# Recognition of a single-stranded DNA-binding protein by a helical minibinder

An exposed β-sheet poses a problem of mixed chemistry. Aliphatic, aromatic and charged side chains lie side by side, and a partner that covers some of them must also accommodate their neighbours. Here the surface belonged to the single-stranded DNA-binding protein from Mycobacteriales, and the partner was a helical minibinder of 63 residues.

Target sequence: MYETYSTIVGRVISDPRRNRMANGDEVISFRMASNTRRRDRATGEWIDGNSLFLTVSCWRRLVAGVASAVEKGRPVIVHGAIHTNTYTTSDGESRTELEMIADSVGLDLARCVVEYRGRADATPRPADTQAAGVDAPADATGAAA

Starting binder sequence: MSRREILRLFMAALYVNNPEKLKGYLREIGGSRRALRKIERALIKMMPEKAAEIRRVFREAMQ

In silico complex, binder last:
Amino acid sequence: MYETYSTIVGRVISDPRRNRMANGDEVISFRMASNTRRRDRATGEWIDGNSLFLTVSCWRRLVAGVASAVEKGRPVIVHGAIHTNTYTTSDGESRTELEMIADSVGLDLARCVVEYRGRADATPRPADTQAAGVDAPADATGAAA
Amino acid sequence: MSRREILRLFMAALYVNNPEKLKGYLREIGGSRRALRKIERALIKMMPEKAAEIRRVFREAMQ
Repeated sequence: MYETYSTIVGRVISDPRRNRMANGDEVISFRMASNTRRRDRATGEWIDGNSLFLTVSCWRRLVAGVASAVEKGRPVIVHGAIHTNTYTTSDGESRTELEMIADSVGLDLARCVVEYRGRADATPRPADTQAAGVDAPADATGAAA
Repeated sequence: MSRREILRLFMAALYVNNPEKLKGYLREIGGSRRALRKIERALIKMMPEKAAEIRRVFREAMQ
């Protein structure tokens, strides 16, 4: 069997969903659109037609970074193993969905500006933790044990 | 599990809600009965509520 690996550039079009499996593994999944080009009648420019949609599933070590950095609307570059899933709806229509298990997910820096905060287990930045004059956040839970 | 085995486990997990796709995938990767049973056991640990369905599909794929 031949594994198909691809790098796909596009934009997140759903809120990521995070799940924890019974064995302790975590997964975070999101849908993204990768554009083909077509003319926009309003501007005459090439625009995307939302012609390629895929579900990207991110397991284990990817989960923390994706949960932190990826949300609907953000530009992403994903790399991983792809497969198609074809099924028939209850109405008898055939649907084909492209799916990926990601090896890597990143923000597309040609389309956004980001600030690197280090690893997920890094010591919190001083601006986050030592603000003696910061408005005390209204601790949403208030129930610190 | 090796890196390839882990990828195959995660692919199987994507297909668990589509028994025909899962069966086809398992036939595509082939391999020894023992290798497929390793994936089966790991997948059941991930989704024990689907254990009966997973066992059925793996059995059919190995026949």

All structures and binding effects described here were predicted by computation, and none was measured in a laboratory.

In the starting model, the binder's first helix lay across target strands bearing Trp59, Ala81, His83, Ile101 and Asp103. Its second helix met the target's Met1, His83 and Thr84, while the end of the third helix and the following loop reached target residues Met21 to Asn23. Each step applied one or more substitutions to the current lead, the best design up to that point, and was compared with it.

## The rim of the interface

In step 1, Arg3Lys ranked worse than the starting design. Arg3, early in the binder's first helix, had formed a salt bridge with target Asp103. Lysine found no lasting partner, and the binder sat differently on the target. Since the charge was conserved, the reach or hydrogen-bonding geometry of arginine's guanidinium group probably mattered.

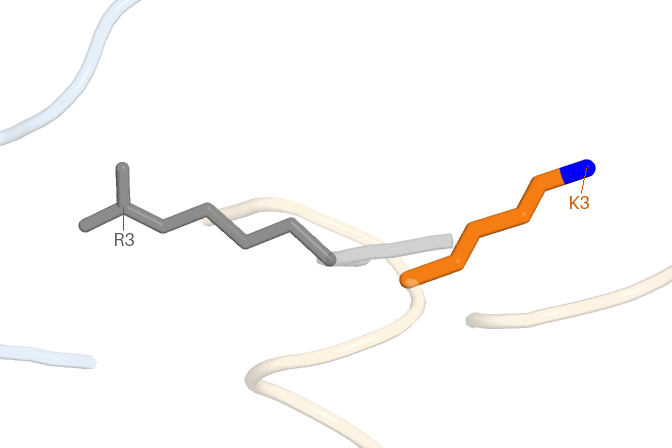
Arg3Lys is shown with the old side chain in gray and the new in orange; target residues, blue in other close-ups, are too distant to be drawn. The close-ups each come from a single predicted structure, whose polar contacts are dashed; only those that persist from model to model count as bonds in the text.

Pro48Leu, in step 2, ranked far worse. Proline in the loop after the third helix had rested against target Ala22, whereas the leucine variant could not be placed reliably on the target. Proline restricts the backbone, and that restraint may have held the loop in a useful shape.

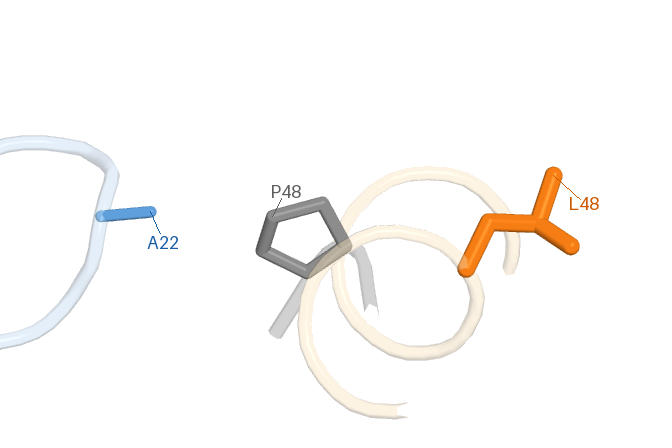
Pro48Leu is shown beside target Ala22.

Step 3 combined Asn18Gln + Glu28Lys and left the ranking about level, so neither was retained. The binder's loop residue Asn18 had hydrogen-bonded to target Asn85, but glutamine held no persistent contact. On the second helix, position 28 exchanged packing against target Met1 for a hydrogen bond to the backbone of target Thr84. Loss and gain may have cancelled, or both may have been minor.

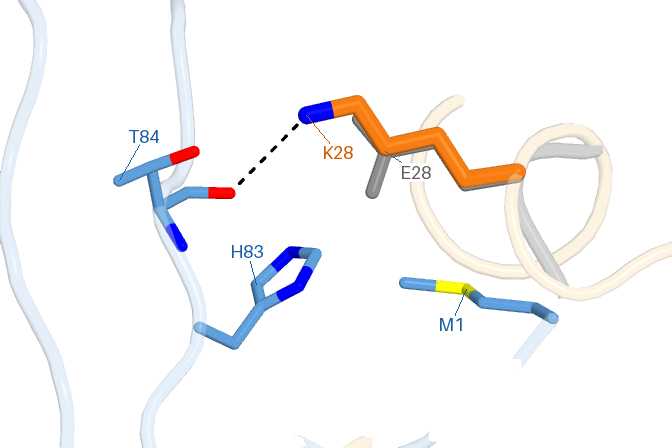
Glu28Lys is shown with target Met1, His83 and Thr84.

With Met47Thr in step 4, the design ranked far worse. The binder's loop methionine had lain against target Met21, and its replacement left no dependable model of the complex. Short, branched and polar, threonine was probably a poor substitute for a flexible nonpolar chain.

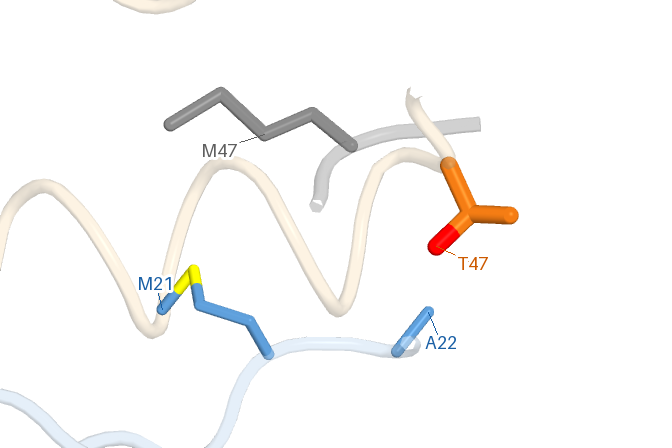
Met47Thr is shown near target Met21 and Ala22.

## The first helix and the sheet beneath it

Step 5, Arg8Pro, ranked worse. Binder Arg8 had only grazed target Glu3, yet with proline the binding arrangement became uncertain. So slight a contact explained little. More likely, proline disturbed the first helix, since it lacks the amide hydrogen needed for helical hydrogen bonding.

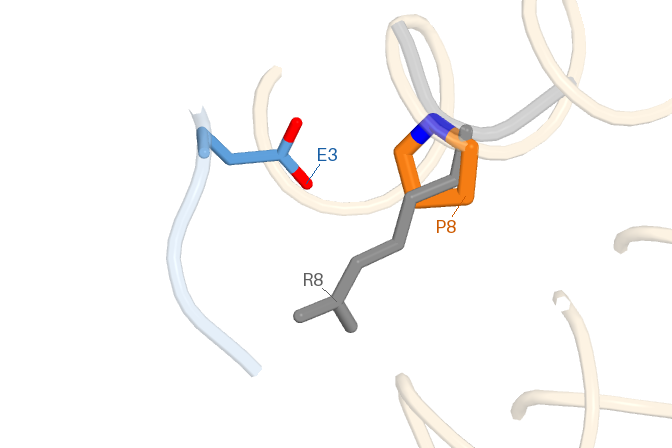
Arg8Pro is shown with target Glu3.

A far worse ranking followed Phe10Val in step 6. The binder's phenyl ring had packed against target Trp59, Arg60 and Ile101, and no convincing complex emerged with valine. The smaller side chain presumably could not span this patch of aromatic and aliphatic surface.

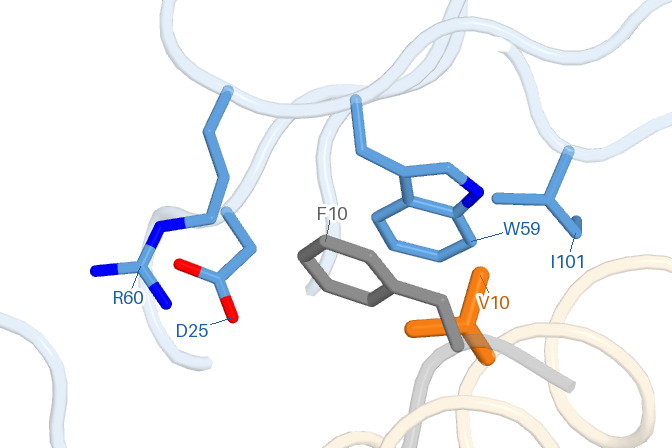
Phe10Val is shown among target Asp25, Trp59, Arg60 and Ile101.

Leu7Gly + Met46Phe ranked far worse in step 7. Binder Leu7 had covered target Glu3, Ala81 and Ile101. Met46, on the third helix, had packed against target Met21 and Trp59 and shared a backbone hydrogen bond with target Ala22. The variant had no well-defined placement. Glycine could have removed packing and loosened the helix, or the rigid ring could have fitted poorly, but the effects were not separated.

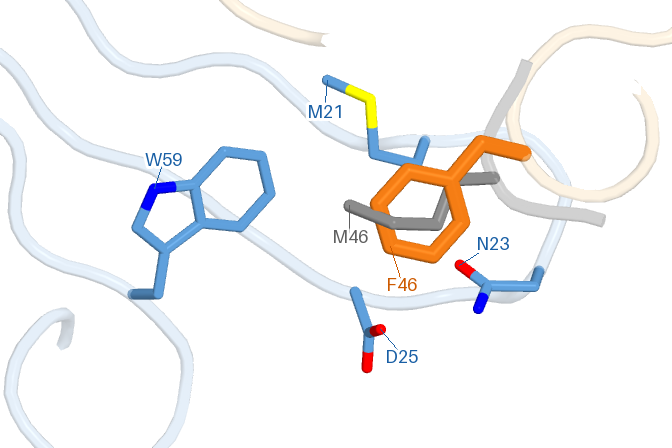
Met46Phe is shown with target Met21, Asn23, Asp25 and Trp59.

## Polar partners on the strands

In step 8, Tyr15Phe + Glu28Asp ranked better, and the pair entered the current lead. Tyr15 on the first helix had leaned on target His83, whereas phenylalanine lay against target Asn85 and Glu99. Binder position 28 left target Met1, and the shorter aspartate both packed against target His83 and hydrogen-bonded to it. Giving the imidazole a polar partner may have helped, although neither substitution could be credited alone.

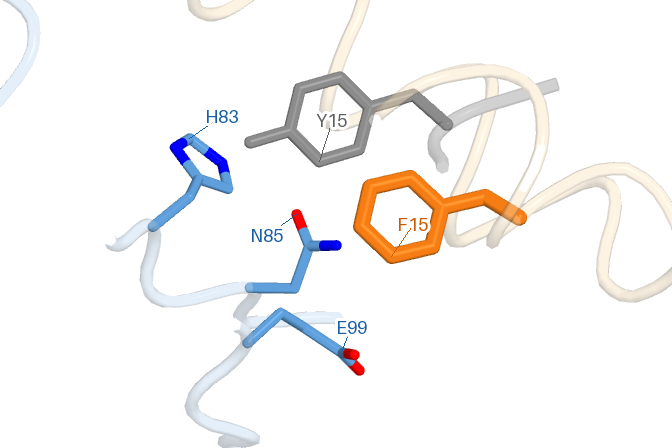
Tyr15Phe is shown with target His83, Asn85 and Glu99.

Arg3Tyr, in step 9, ranked worse than this new lead. The salt bridge to target Asp103 became a hydrogen bond from a neutral side chain, and binder Met11 lost its contact with target His83. Taken with the lysine result, this suggested that the carboxylate was best served by arginine's combination of charge and geometry.

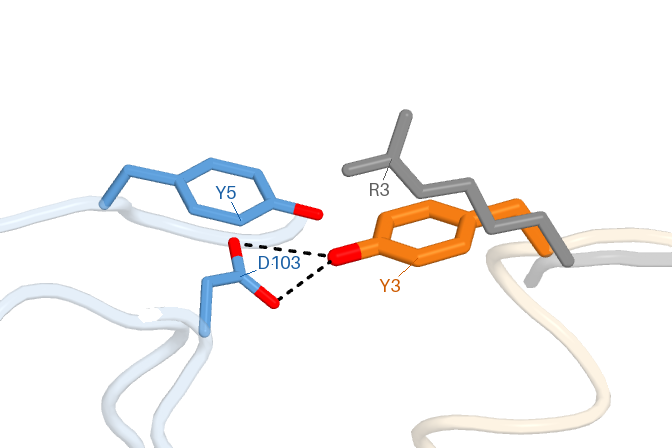
Arg3Tyr is shown with target Tyr5 and Asp103.

## The middle of the sheet and its flanks

Step 10 introduced Leu14Phe, which ranked far worse. Leucine on the first helix had fitted against target Ser57 and Ile101, but the phenylalanine variant had no reliable binding mode. The larger, stiffer side chain may have crowded the space between helix and sheet.

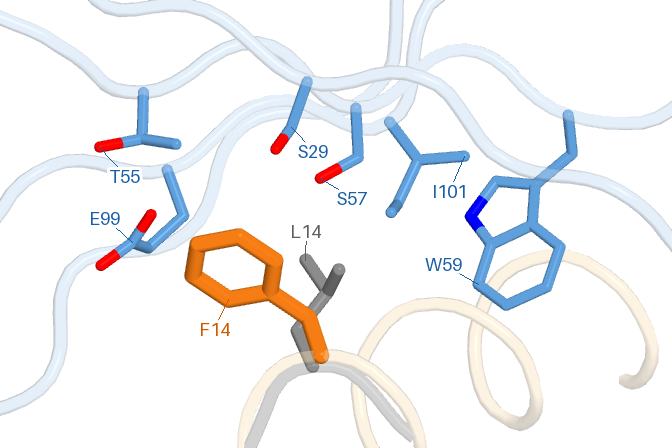
Leu14Phe is shown with nearby target residues, including Ser57, Trp59, Glu99 and Ile101.

Lys21Ile ranked far worse in step 11. In the current lead, this lysine on the second helix lay along target Tyr87 and formed a salt bridge with target Glu97. With isoleucine, the binder's position was uncertain. The lost contacts were not necessarily the cause, as a branched hydrocarbon may itself have suited these polar surroundings poorly.

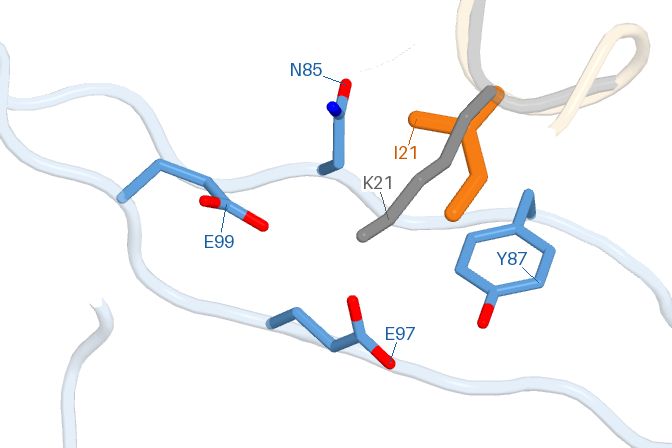
Lys21Ile is shown with target Asn85, Tyr87, Glu97 and Glu99.

Step 12, Asp28Gln + Met46Gln, also ranked far worse. Binder Asp28 had engaged target His83, while binder Met46 had contacted target Met21, Ala22, Asn23 and Trp59. No trustworthy arrangement was found for the variant. Removing the charge beside the histidine or making the methionine site polar could each have contributed.

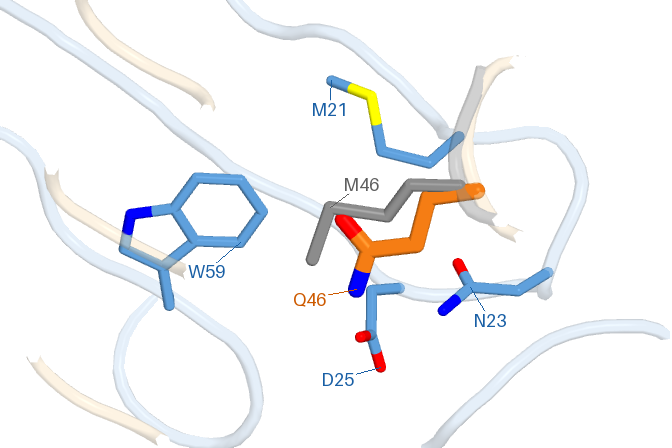
Met46Gln is shown with target Met21, Asn23, Asp25 and Trp59.

The pairing Arg8Tyr + Phe10Met ranked worse in step 13. By then, binder Arg8 formed a salt bridge with target Glu3 and a hydrogen bond to the backbone of target Met1, whereas tyrosine merely brushed Met1. Methionine at position 10 kept the ring's packing partners. Elsewhere, binder Met11 moved from target His83 to Glu99, and target Trp59 gained contact with binder Leu14 while losing binder Met46. The lost polar interactions were a plausible cause, but the repacking could not be excluded.

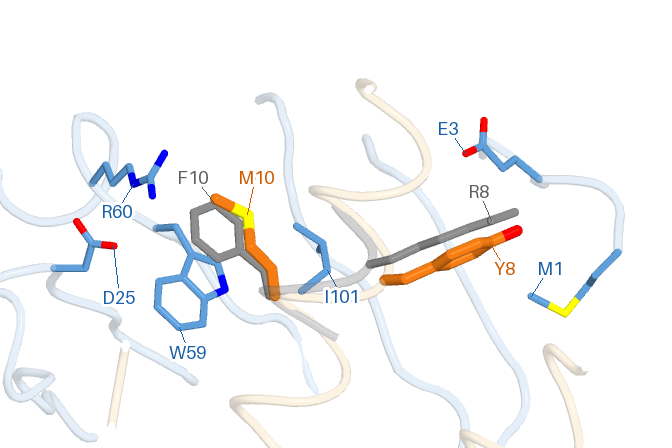
Arg8Tyr + Phe10Met is shown with target Met1, Glu3, Asp25, Trp59, Arg60 and Ile101.

Step 14 introduced Leu14Val, which ranked far better and was carried forward. Valine packed against target Glu99 in place of leucine's partners, Ser57 and Ile101. Across phenylalanine, leucine and valine, the ranking improved as the side chain shrank, suggesting that a compact residue let the helix settle more comfortably on the sheet.

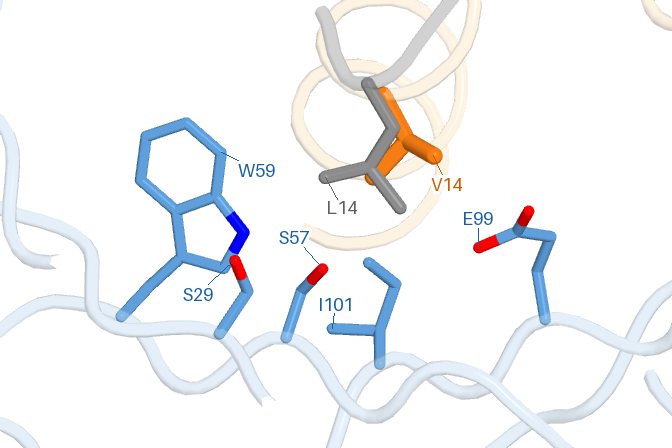
Leu14Val is shown with target Ser29, Ser57, Trp59, Glu99 and Ile101.

## Around target Trp59 and the outer contacts

Ile6Ser, in step 15, ranked far worse. Both side chains made only glancing contact with target Arg60, so the interface contacts did not explain the result. Isoleucine may instead have supported the first helix or its packing within the binder.

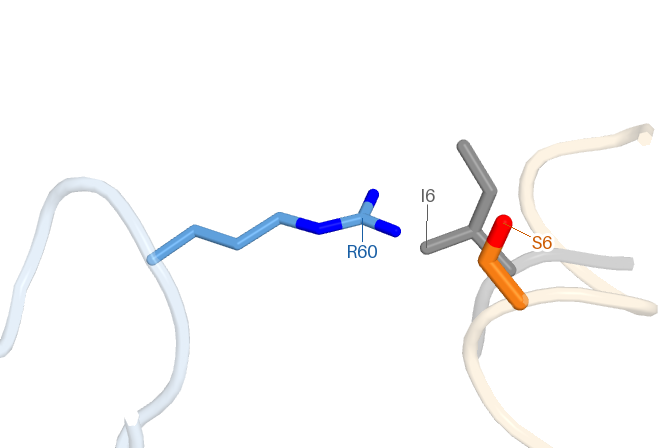
Ile6Ser is shown near target Arg60.

With Lys21Gly in step 16, the design ranked better and became the current lead. The binder's lysine had most recently packed against target Asn85 and paired with target Glu97, while glycine only skimmed target Asn85 and Thr86. The salt bridge was evidently dispensable. Read alongside the isoleucine result, this suggested that bulk near the backbone was unwelcome here, though no new contact at this position accounted for the gain.

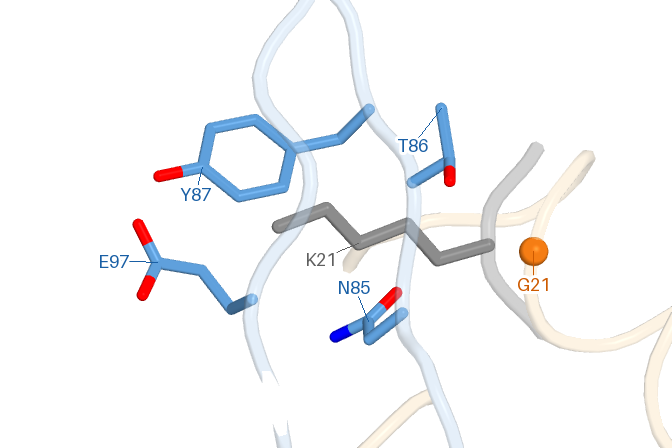
Lys21Gly is shown with target Asn85, Thr86, Tyr87 and Glu97.

In step 17, Ala13Ile ranked far worse. The alanine methyl group on the first helix had sat against target Trp59, and the isoleucine variant could not be positioned with confidence. There was probably too little room beside the indole for a larger, branched group.

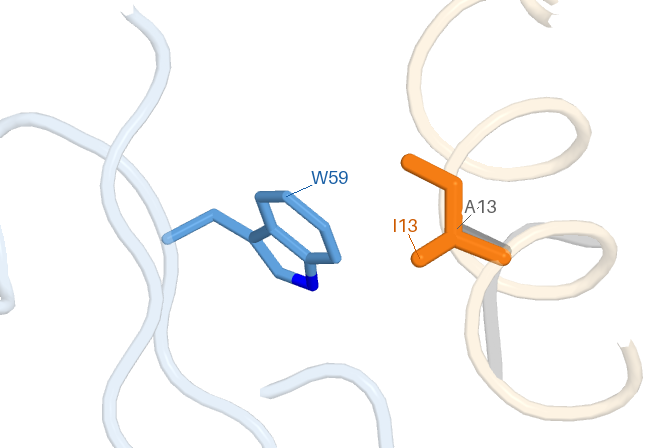
Ala13Ile is shown beside target Trp59.

Lys45Thr made no appreciable difference to the ranking in step 18 and was not kept. At this position on the third helix, both residues made only marginal contact with target Ala22 and Asn23, consistent with a side chain that contributed little.

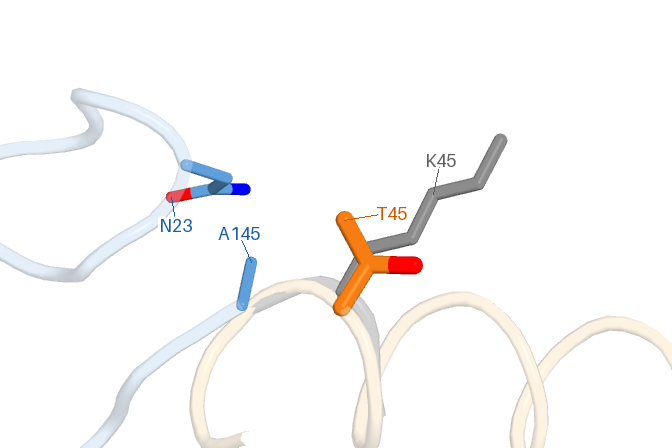
Lys45Thr is shown with target Asn23 and Ala145.

Step 19, Ile6Asp, ranked far worse. Isoleucine had grazed target Arg60, but aspartate made no stable target contact despite its complementary charge, and the binder adopted another arrangement. As with serine, the small lost contact explained little, and a structural need for a nonpolar residue seemed more likely.

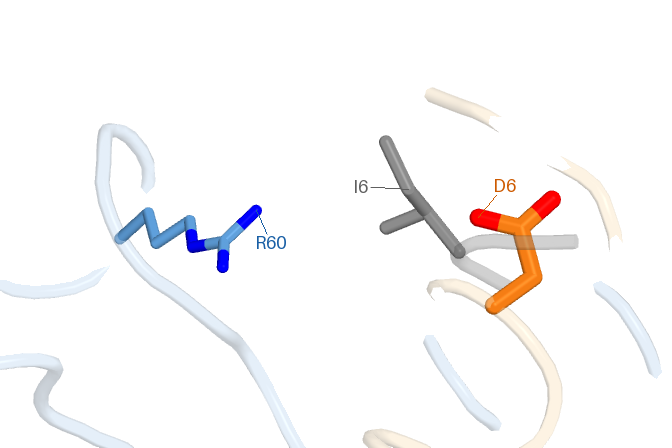
Ile6Asp is shown near target Arg60.

## The interface as a whole

The best design was the lead from step 16, carrying Leu14Val + Tyr15Phe + Lys21Gly + Glu28Asp. It ranked far better than the start, and its interface was predicted with confidence.

Final binder sequence: MSRREILRLFMAAVFVNNPEGLKGYLRDIGGSRRALRKIERALIKMMPEKAAEIRRVFREAMQ

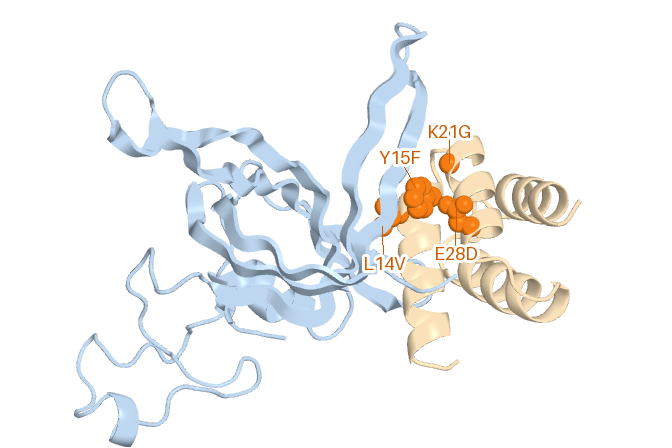
The final complex is shown with the target in pale blue, the binder in pale orange and the side chains that differ from the start as orange spheres.

The predictions favored a nonpolar face on the first helix, closely matched in size to the sheet. Binder Leu7, Phe10 and Met11 gathered around target Ile101, with the ring also covering target Trp59 and Arg60. Small side chains suited binder positions 13 and 14, where alanine met target Trp59 and valine met target Glu99. Glycine ranked best of the residues tried at binder position 21.

Around this core, the models favored binder Arg3 opposite target Asp103, and placed binder Arg4 and Arg8 in salt bridges with target Glu3. Binder Phe15 and Asp28, favored as a pair, joined Tyr25 around target His83, while binder Asn18 hydrogen-bonded to target Asn85 and the Thr86 backbone. Near target Met21 and Ala22, the predictions supported keeping binder Met47 and Pro48, and probably Met46, which was changed only alongside other residues.

Predicted binding suffered from added bulk at binder positions 13 and 14, isoleucine at 21, valine at 10, polar residues at 6 and proline within the first helix. Overall, the predictions favored an intact helix with a broad aromatic group at position 10, compact residues one turn along, and arginine facing the target's Asp103 and Glu3.